A nanobody against ribonuclease P protein component 1

The surface that this nanobody covered on ribonuclease P protein component 1 was a patch of β-strands and adjoining loops, with exposed aliphatic side chains and backbone groups bordered by charged residues. Nothing here was measured: structures and outcomes alike were computed.

Target sequence: MSITPENLVRHELIGLRVEIKKSTNSSQVGLKGVVIDESYKTLKIEVKFGEKTIPKENVIFIFTIPNGTKVQVNGKVLLGRPEDRVKKKLARW

Starting nanobody: QWQLVESGGGLVQAGGSLRLSCTASGFTSTPNLMGWYRQTAGNEREWVAFINLNGYPSYADSVKGRFTISRDNAKNTVYLQMNSLKPEDTAVYYCAANSKSEGRGLHWGQGTPVTVSS

This is the structural model for those sequences.
Amino acid sequence: MSITPENLVRHELIGLRVEIKKSTNSSQVGLKGVVIDESYKTLKIEVKFGEKTIPKENVIFIFTIPNGTKVQVNGKVLLGRPEDRVKKKLARW
Amino acid sequence: QWQLVESGGGLVQAGGSLRLSCTASGFTSTPNLMGWYRQTAGNEREWVAFINLNGYPSYADSVKGRFTISRDNAKNTVYLQMNSLKPEDTAVYYCAANSKSEGRGLHWGQGTPVTVSS
Repeated sequence: MSITPENLVRHELIGLRVEIKKSTNSSQVGLKGVVIDESYKTLKIEVKFGEKTIPKENVIFIFTIPNGTKVQVNGKVLLGRPEDRVKKKLARW
Repeated sequence: QWQLVESGGGLVQAGGSLRLSCTASGFTSTPNLMGWYRQTAGNEREWVAFINLNGYPSYADSVKGRFTISRDNAKNTVYLQMNSLKPEDTAVYYCAANSKSEGRGLHWGQGTPVTVSS
């Protein structure tokens, strides 16, 4: 299944390029890297030098999907365990 | 216990190609993420490419379009095809893997040196 802007929030995030667009923690803004792990409330991102653990809910992320498209995502919509988030057939249809 | 074993490094002229491989053994489950870092003398290790369990690759900007990462999940093996090599690509290349069953963070191999001569 190809990742699209529409299905990104239901897709595996580990391995995607990510940039932090906005954060309540200003030191996080502009961090770029790749997602290496995910928990209920956090993403772990490998940056150029080391790793950072970033809360999902106070952050606006920009993900790059395989076709090169950049997708802005409010981290609140990513809350939840990865296995639950990926399986979620969203009832908002 | 767990091991990451790299192979395929060596000496090559600029413009040439190399293919690195790395096999993970001793991991309880298939690594969620496998990939490559590189390190030049006196510098910190930088990530090069990652590929997740679904086969989705990500590349550092400096190698995009020249390097291709792939994996064989049945063999817990990751490959890095390096084309159009430049002297700037000279480094020790480290295999890396992340597995939820093996604790936190990334695990690294011992490295395989790559030298690109001009």

Numbering ran sequentially along each chain, not by an antibody scheme. In the starting model, the binder's Leu33 lay against target Ile14 and Ile36, its Trp47 and Phe50 against Val34, and its Tyr56 against Leu16, Ile65 and Pro66. Binder Asn52, Ser58 and Asn98 hydrogen-bonded to the target backbone at Ile14, Gly15 and Ile36, respectively. Binder Tyr37 bonded to target Glu46, while target Arg17 met the binder's Asp61 and Tyr59 backbone. Each design was made from the best so far, the incumbent, and compared with it.

1. With F50N and N52D in CDR2 and L106P in CDR3, predicted engagement with the target faded. No reliable pose emerged, so the new contacts were unknown. Taking an aromatic ring away from target Val34, placing a charge beside the target's Ile14 backbone, or constraining CDR3 with proline could each have been responsible.

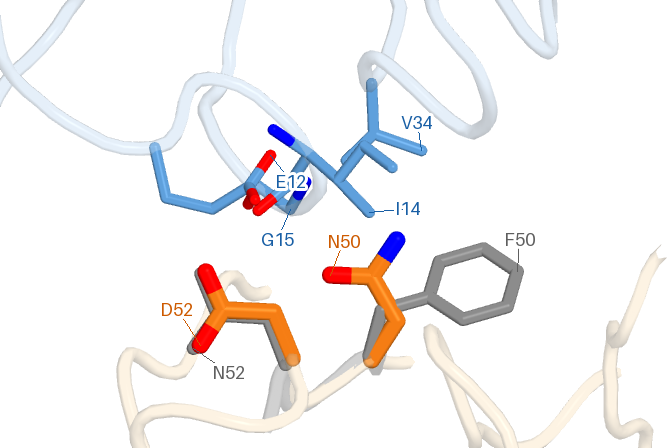
N52D and F50N laid onto the earlier pose near target Ile14, Gly15 and Val34, with old side chains gray, new ones orange and target residues blue. Each close-up shows one of several predicted models, with close polar atoms joined by dashes; the discussion ignores those that don't recur across predictions.

2. The Y56N variant, in CDR2, was much like the incumbent in predicted binding, and was not kept. Asparagine held on to target Pro66 but gave up Leu16 and Ile65, suggesting that the ring's wider reach contributed little here.

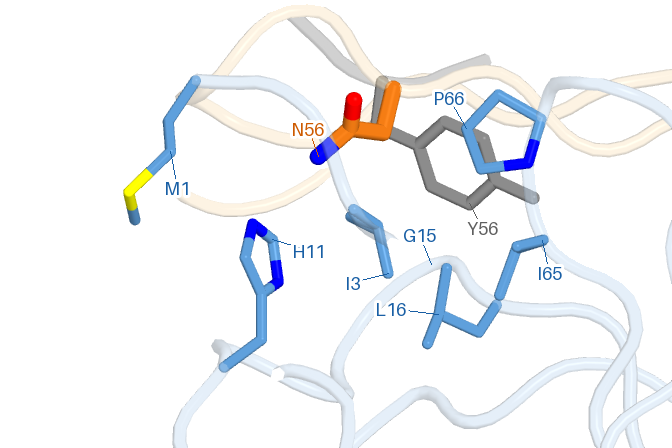
Y56N with target Leu16, Ile65 and Pro66.

3. Next came N52R, Y56A and S58K, all in CDR2, and computed affinity worsened. The binder could not be placed with confidence. Two small side chains that had bonded to the target backbone became long cations, plausibly awkward near target Arg17, but the simultaneous loss of the tyrosine ring left the cause open.

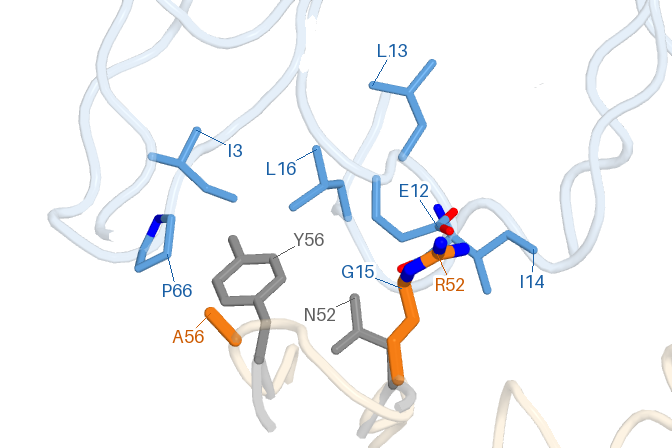
N52R and Y56A laid onto the earlier pose, with target Ile14, Gly15, Leu16 and Pro66.

4. Under N52D, Y56F and Y59R, again in CDR2, predicted affinity went down. The pose was once more uncertain. Binder Tyr59 had bonded to target Arg17 through its backbone, and arginine there might have brought charge repulsion. Every losing design so far had also replaced binder Asn52, whose amide can donate a hydrogen bond where aspartate cannot, but none had changed it alone.

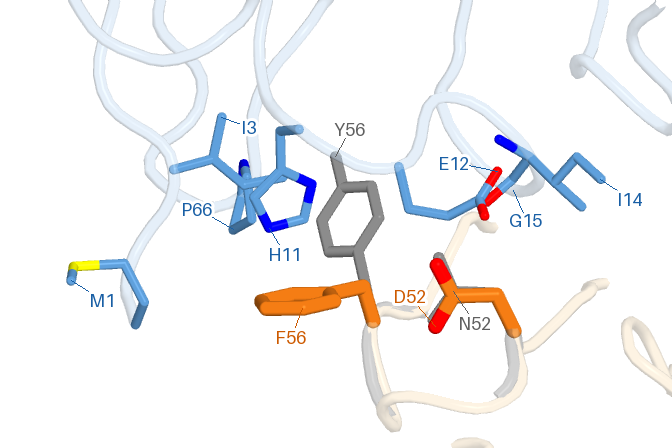
Y56F and N52D laid onto the earlier pose, with target Ile14, Gly15 and Pro66.

5. With E102Y in CDR3, the binder was expected to bind far better, and this design became the incumbent. The glutamate had made no lasting contact. Tyrosine hydrogen-bonded to target Glu12 and lay against it, Ile14, and the helical residues Pro82 and Glu83. A neutral ring with a polar tip probably suited this partly greasy, partly acidic site, which would tend to repel a carboxylate. The framework also gained packing against target Glu46, Lys48 and Phe49.

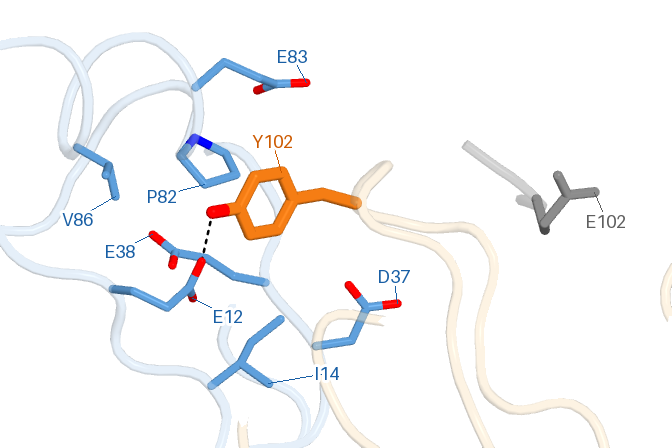
E102Y with target Glu12, Ile14, Pro82 and Glu83, the old binder laid onto the new pose.

6. Modelling Y102K suggested poorer binding. Despite the acidic neighbourhood, lysine found no stable partner, and the tyrosine's contacts vanished along with a bond from binder Asn32 to target Glu12. Salt bridges gained elsewhere, to target Arg17 and Asp37, did not compensate. Opposite charge was apparently no substitute for the ring's fit.

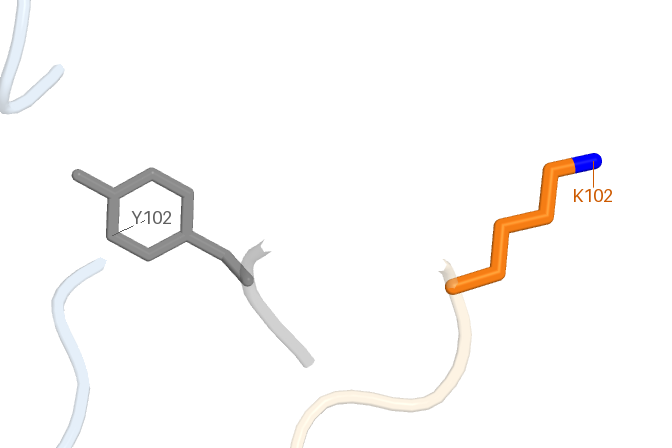
Y102K, the old binder laid onto the new pose, with no target residue near enough to draw.

7. For the variant carrying Y56I, Y102E and L106F, modelled engagement weakened. Isoleucine reached target Ile3 and Leu16 as well as Pro66, and phenylalanine rested on target Ile36 as leucine had. The restored glutamate again had no steady partner, a likely cause given design 5, although binder Phe50 also lost some packing.

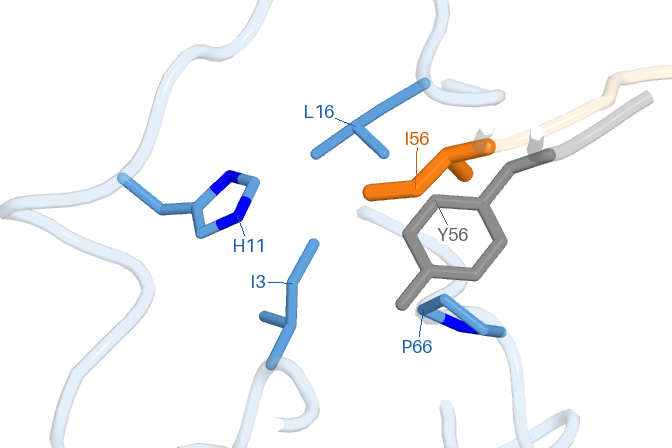
Y56I with target Ile3, His11, Leu16 and Pro66.

8. The N32I variant, in CDR1, was a stronger predicted binder than the incumbent and replaced it. Asparagine had bonded to target Glu12 and touched Ile14; isoleucine gave up the bond and packed against both. Nonpolar contact beside Ile14 was perhaps worth more than a hydrogen bond that water could also supply. The backbone of binder Arg104 gained a bond to target Asp37, while some framework contacts receded.

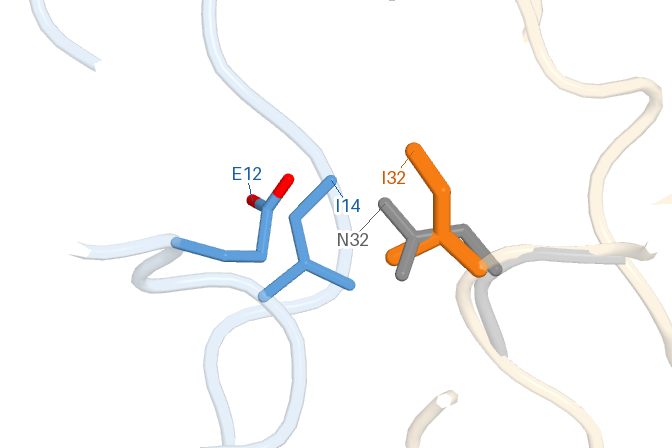
N32I with target Glu12 and Ile14.

9. S58N followed in CDR2, and computed affinity was roughly maintained, so the incumbent stood. Asparagine preserved serine's bond to the target's Gly15 backbone and its packing against Arg17. An added contact with target Val34 brought no evident benefit.

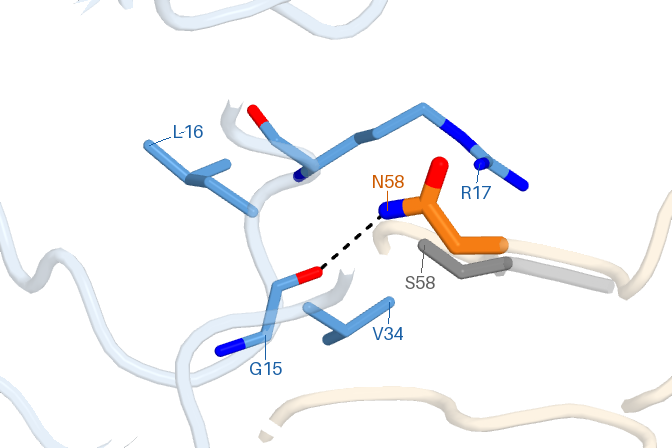
S58N with target Gly15, Leu16, Arg17 and Val34.

10. Under N54D, Y56F and Y102A, predicted affinity held about steady, and the incumbent stayed. Alanine lost all of Tyr102's contacts, while binder position 54 only grazed target His11 before and after. Phenylalanine, however, spread across target Leu16, Arg17, Thr64, Ile65 and Pro66, and CDR2 exchanged bonds to the target backbone for bonds to Arg17. That rearrangement may have offset the missing tyrosine, though the effects could not be separated.

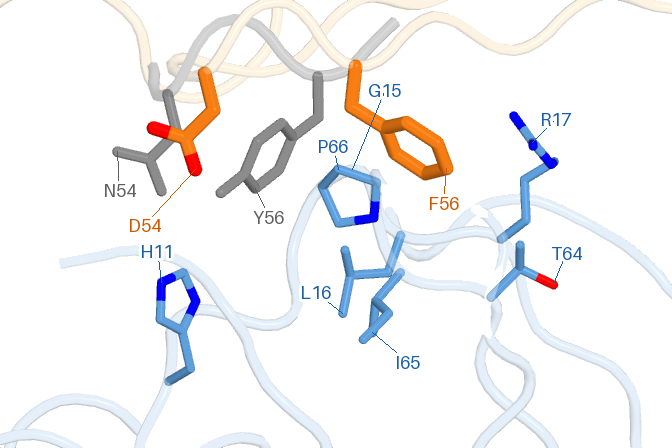
Y56F and N54D with target His11, Leu16, Arg17, Ile65 and Pro66.

11. With Y102N alone, the binder was expected to bind far worse. Asparagine kept none of the contacts with target Glu12, Ile14, Pro82 or Glu83, and the backbone bond from binder Arg104 to target Asp37 went too. Hydrogen-bonding ability seemed insufficient without the ring's length and surface.

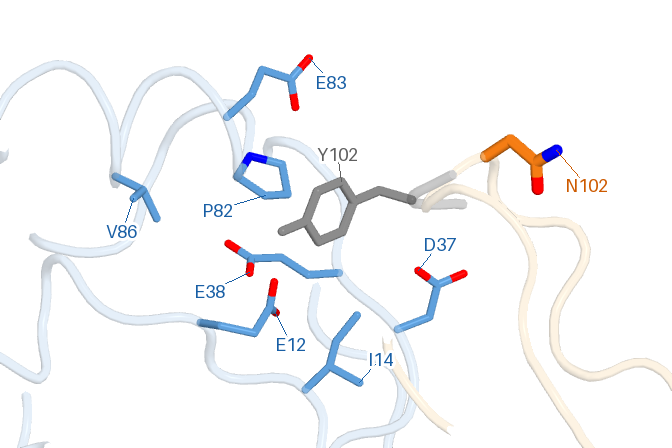
Y102N with target Glu12, Ile14, Pro82 and Glu83.

12. The calculation for N54Y and Y56N in CDR2, with S99A in CDR3, pointed to poorer binding. The new tyrosine settled against target His11 and Glu12, asparagine kept target Pro66 but lost Ile3, and binder position 99 remained without a stable partner. These contacts did not readily explain the decline.

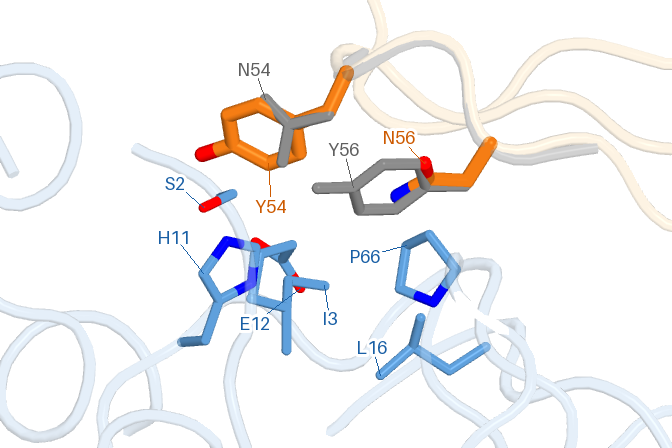
Y56N and N54Y with target Ile3, His11, Glu12 and Pro66.

13. With S58N in CDR2 and N98K and L106M in CDR3, predicted engagement strengthened, and all three mutations entered the incumbent. Binder Asn98 had by now only brushed target Ile14, whereas lysine packed against target Asp37 and formed a salt bridge with it. Binder Asn58 kept the bond to target Gly15, added one to Arg17 and touched Val34; methionine, like leucine, scarcely reached target Ile36. Binder Asn52 lost its bond to the target backbone. Since S58N alone had been neutral, the salt bridge was an attractive explanation, but N98K was never tested by itself.

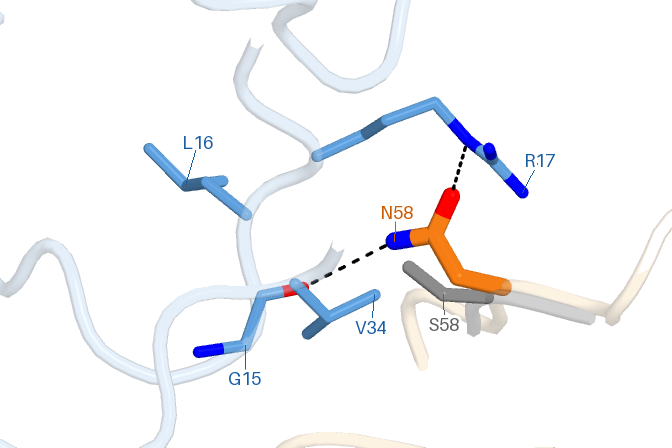
S58N beside target Gly15, Arg17 and Val34.

14. The Y56I variant was about equal to the incumbent in modelled binding and was not carried forward. Isoleucine retained target Leu16 and Pro66 but lost Ile65 and a hydrogen bond to the Thr64 backbone, while binder Asn52 recovered its bond to target Ile14. As in design 2, the ring appeared dispensable.

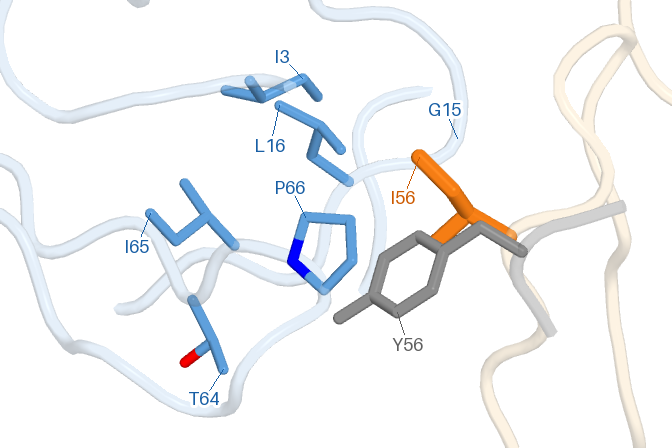
Y56I with target Leu16, Thr64, Ile65 and Pro66.

15. Y56W, N58Y and K98W came together, and computed affinity worsened sharply. No trustworthy pose was obtained. Tryptophan could not have preserved lysine's salt bridge to target Asp37, and larger rings may have crowded CDR2 against the target around Gly15, but no single mutation could be blamed.

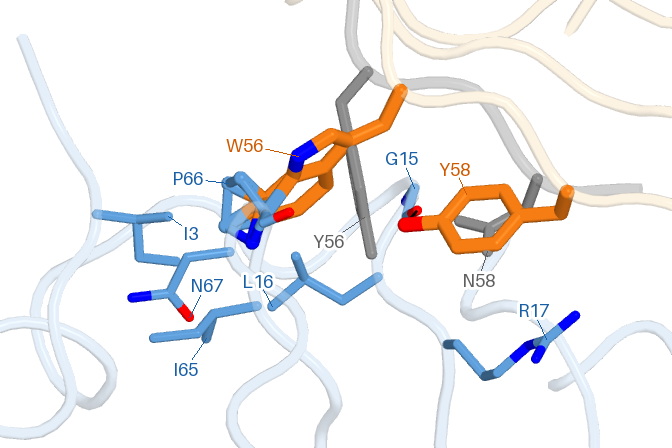
Y56W and N58Y with target Gly15, Leu16, Arg17 and Pro66.

16. Under L33F, F50L and Y102L, one in each CDR, predicted affinity fell steeply. Phenylalanine at 33 still covered target Ile14 and Ile36. Leucine at 50 kept target Val34 but lost Ile36 and Glu46, and leucine at 102 made no persistent contact, suggesting that hydrophobicity alone was not enough there. CDR3 backbone bonds to target Asp37 were also lost, so the damage may have had several sources.

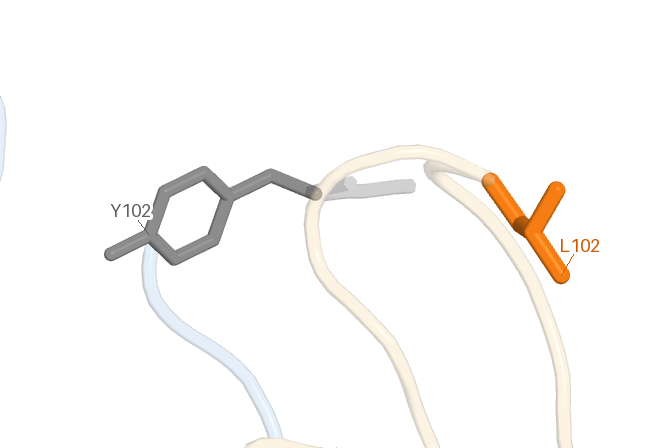
Y102L, the old binder laid onto the new pose, with no target residue within drawing range.

The best design overall was design 13, carrying N32I, S58N, N98K, E102Y and L106M. It was predicted to bind far better than the starting nanobody, with moderate confidence in the modelled interface.

Final nanobody: QWQLVESGGGLVQAGGSLRLSCTASGFTSTPILMGWYRQTAGNEREWVAFINLNGYPNYADSVKGRFTISRDNAKNTVYLQMNSLKPEDTAVYYCAAKSKSYGRGMHWGQGTPVTVSS

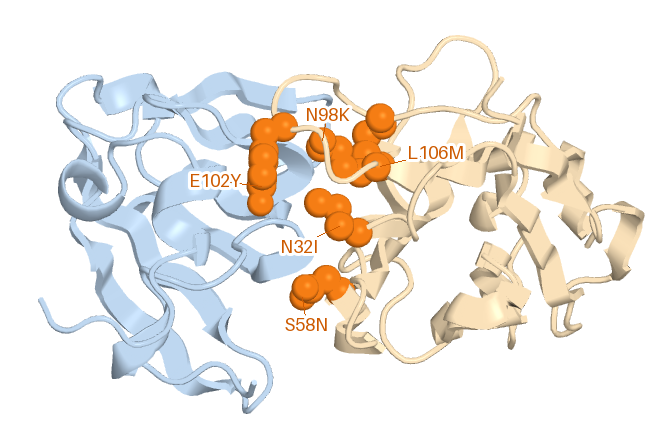
The final complex, with the target pale blue, the binder pale orange and side chains that differ from the start as orange spheres.

For this target, the predictions favored a hydrophobic centre with well-placed polar contacts around it. Binder Ile32, Leu33, Trp47 and Phe50 covered target Ile14, Val34 and Ile36, with binder Tyr37 bonded to Glu46 alongside. The clearest preference was for tyrosine at binder position 102, spanning target Glu12, Ile14, Pro82 and Glu83. The best model also met target Asp37 with a lysine at 98 and the CDR3 backbone from 103 to 105. A small hydrogen-bonding side chain suited binder position 58, facing target Gly15 and Arg17, whereas position 56 tolerated tyrosine, isoleucine or asparagine against target Pro66. The predictions argued against charged, small or aliphatic replacements for Tyr102, which broke even only once, alongside CDR2 mutations. More tentatively, because these changes came only in combinations, they disfavored charge at binder position 52, loss of the ring at 50, and bulky aromatics at 58 and 98.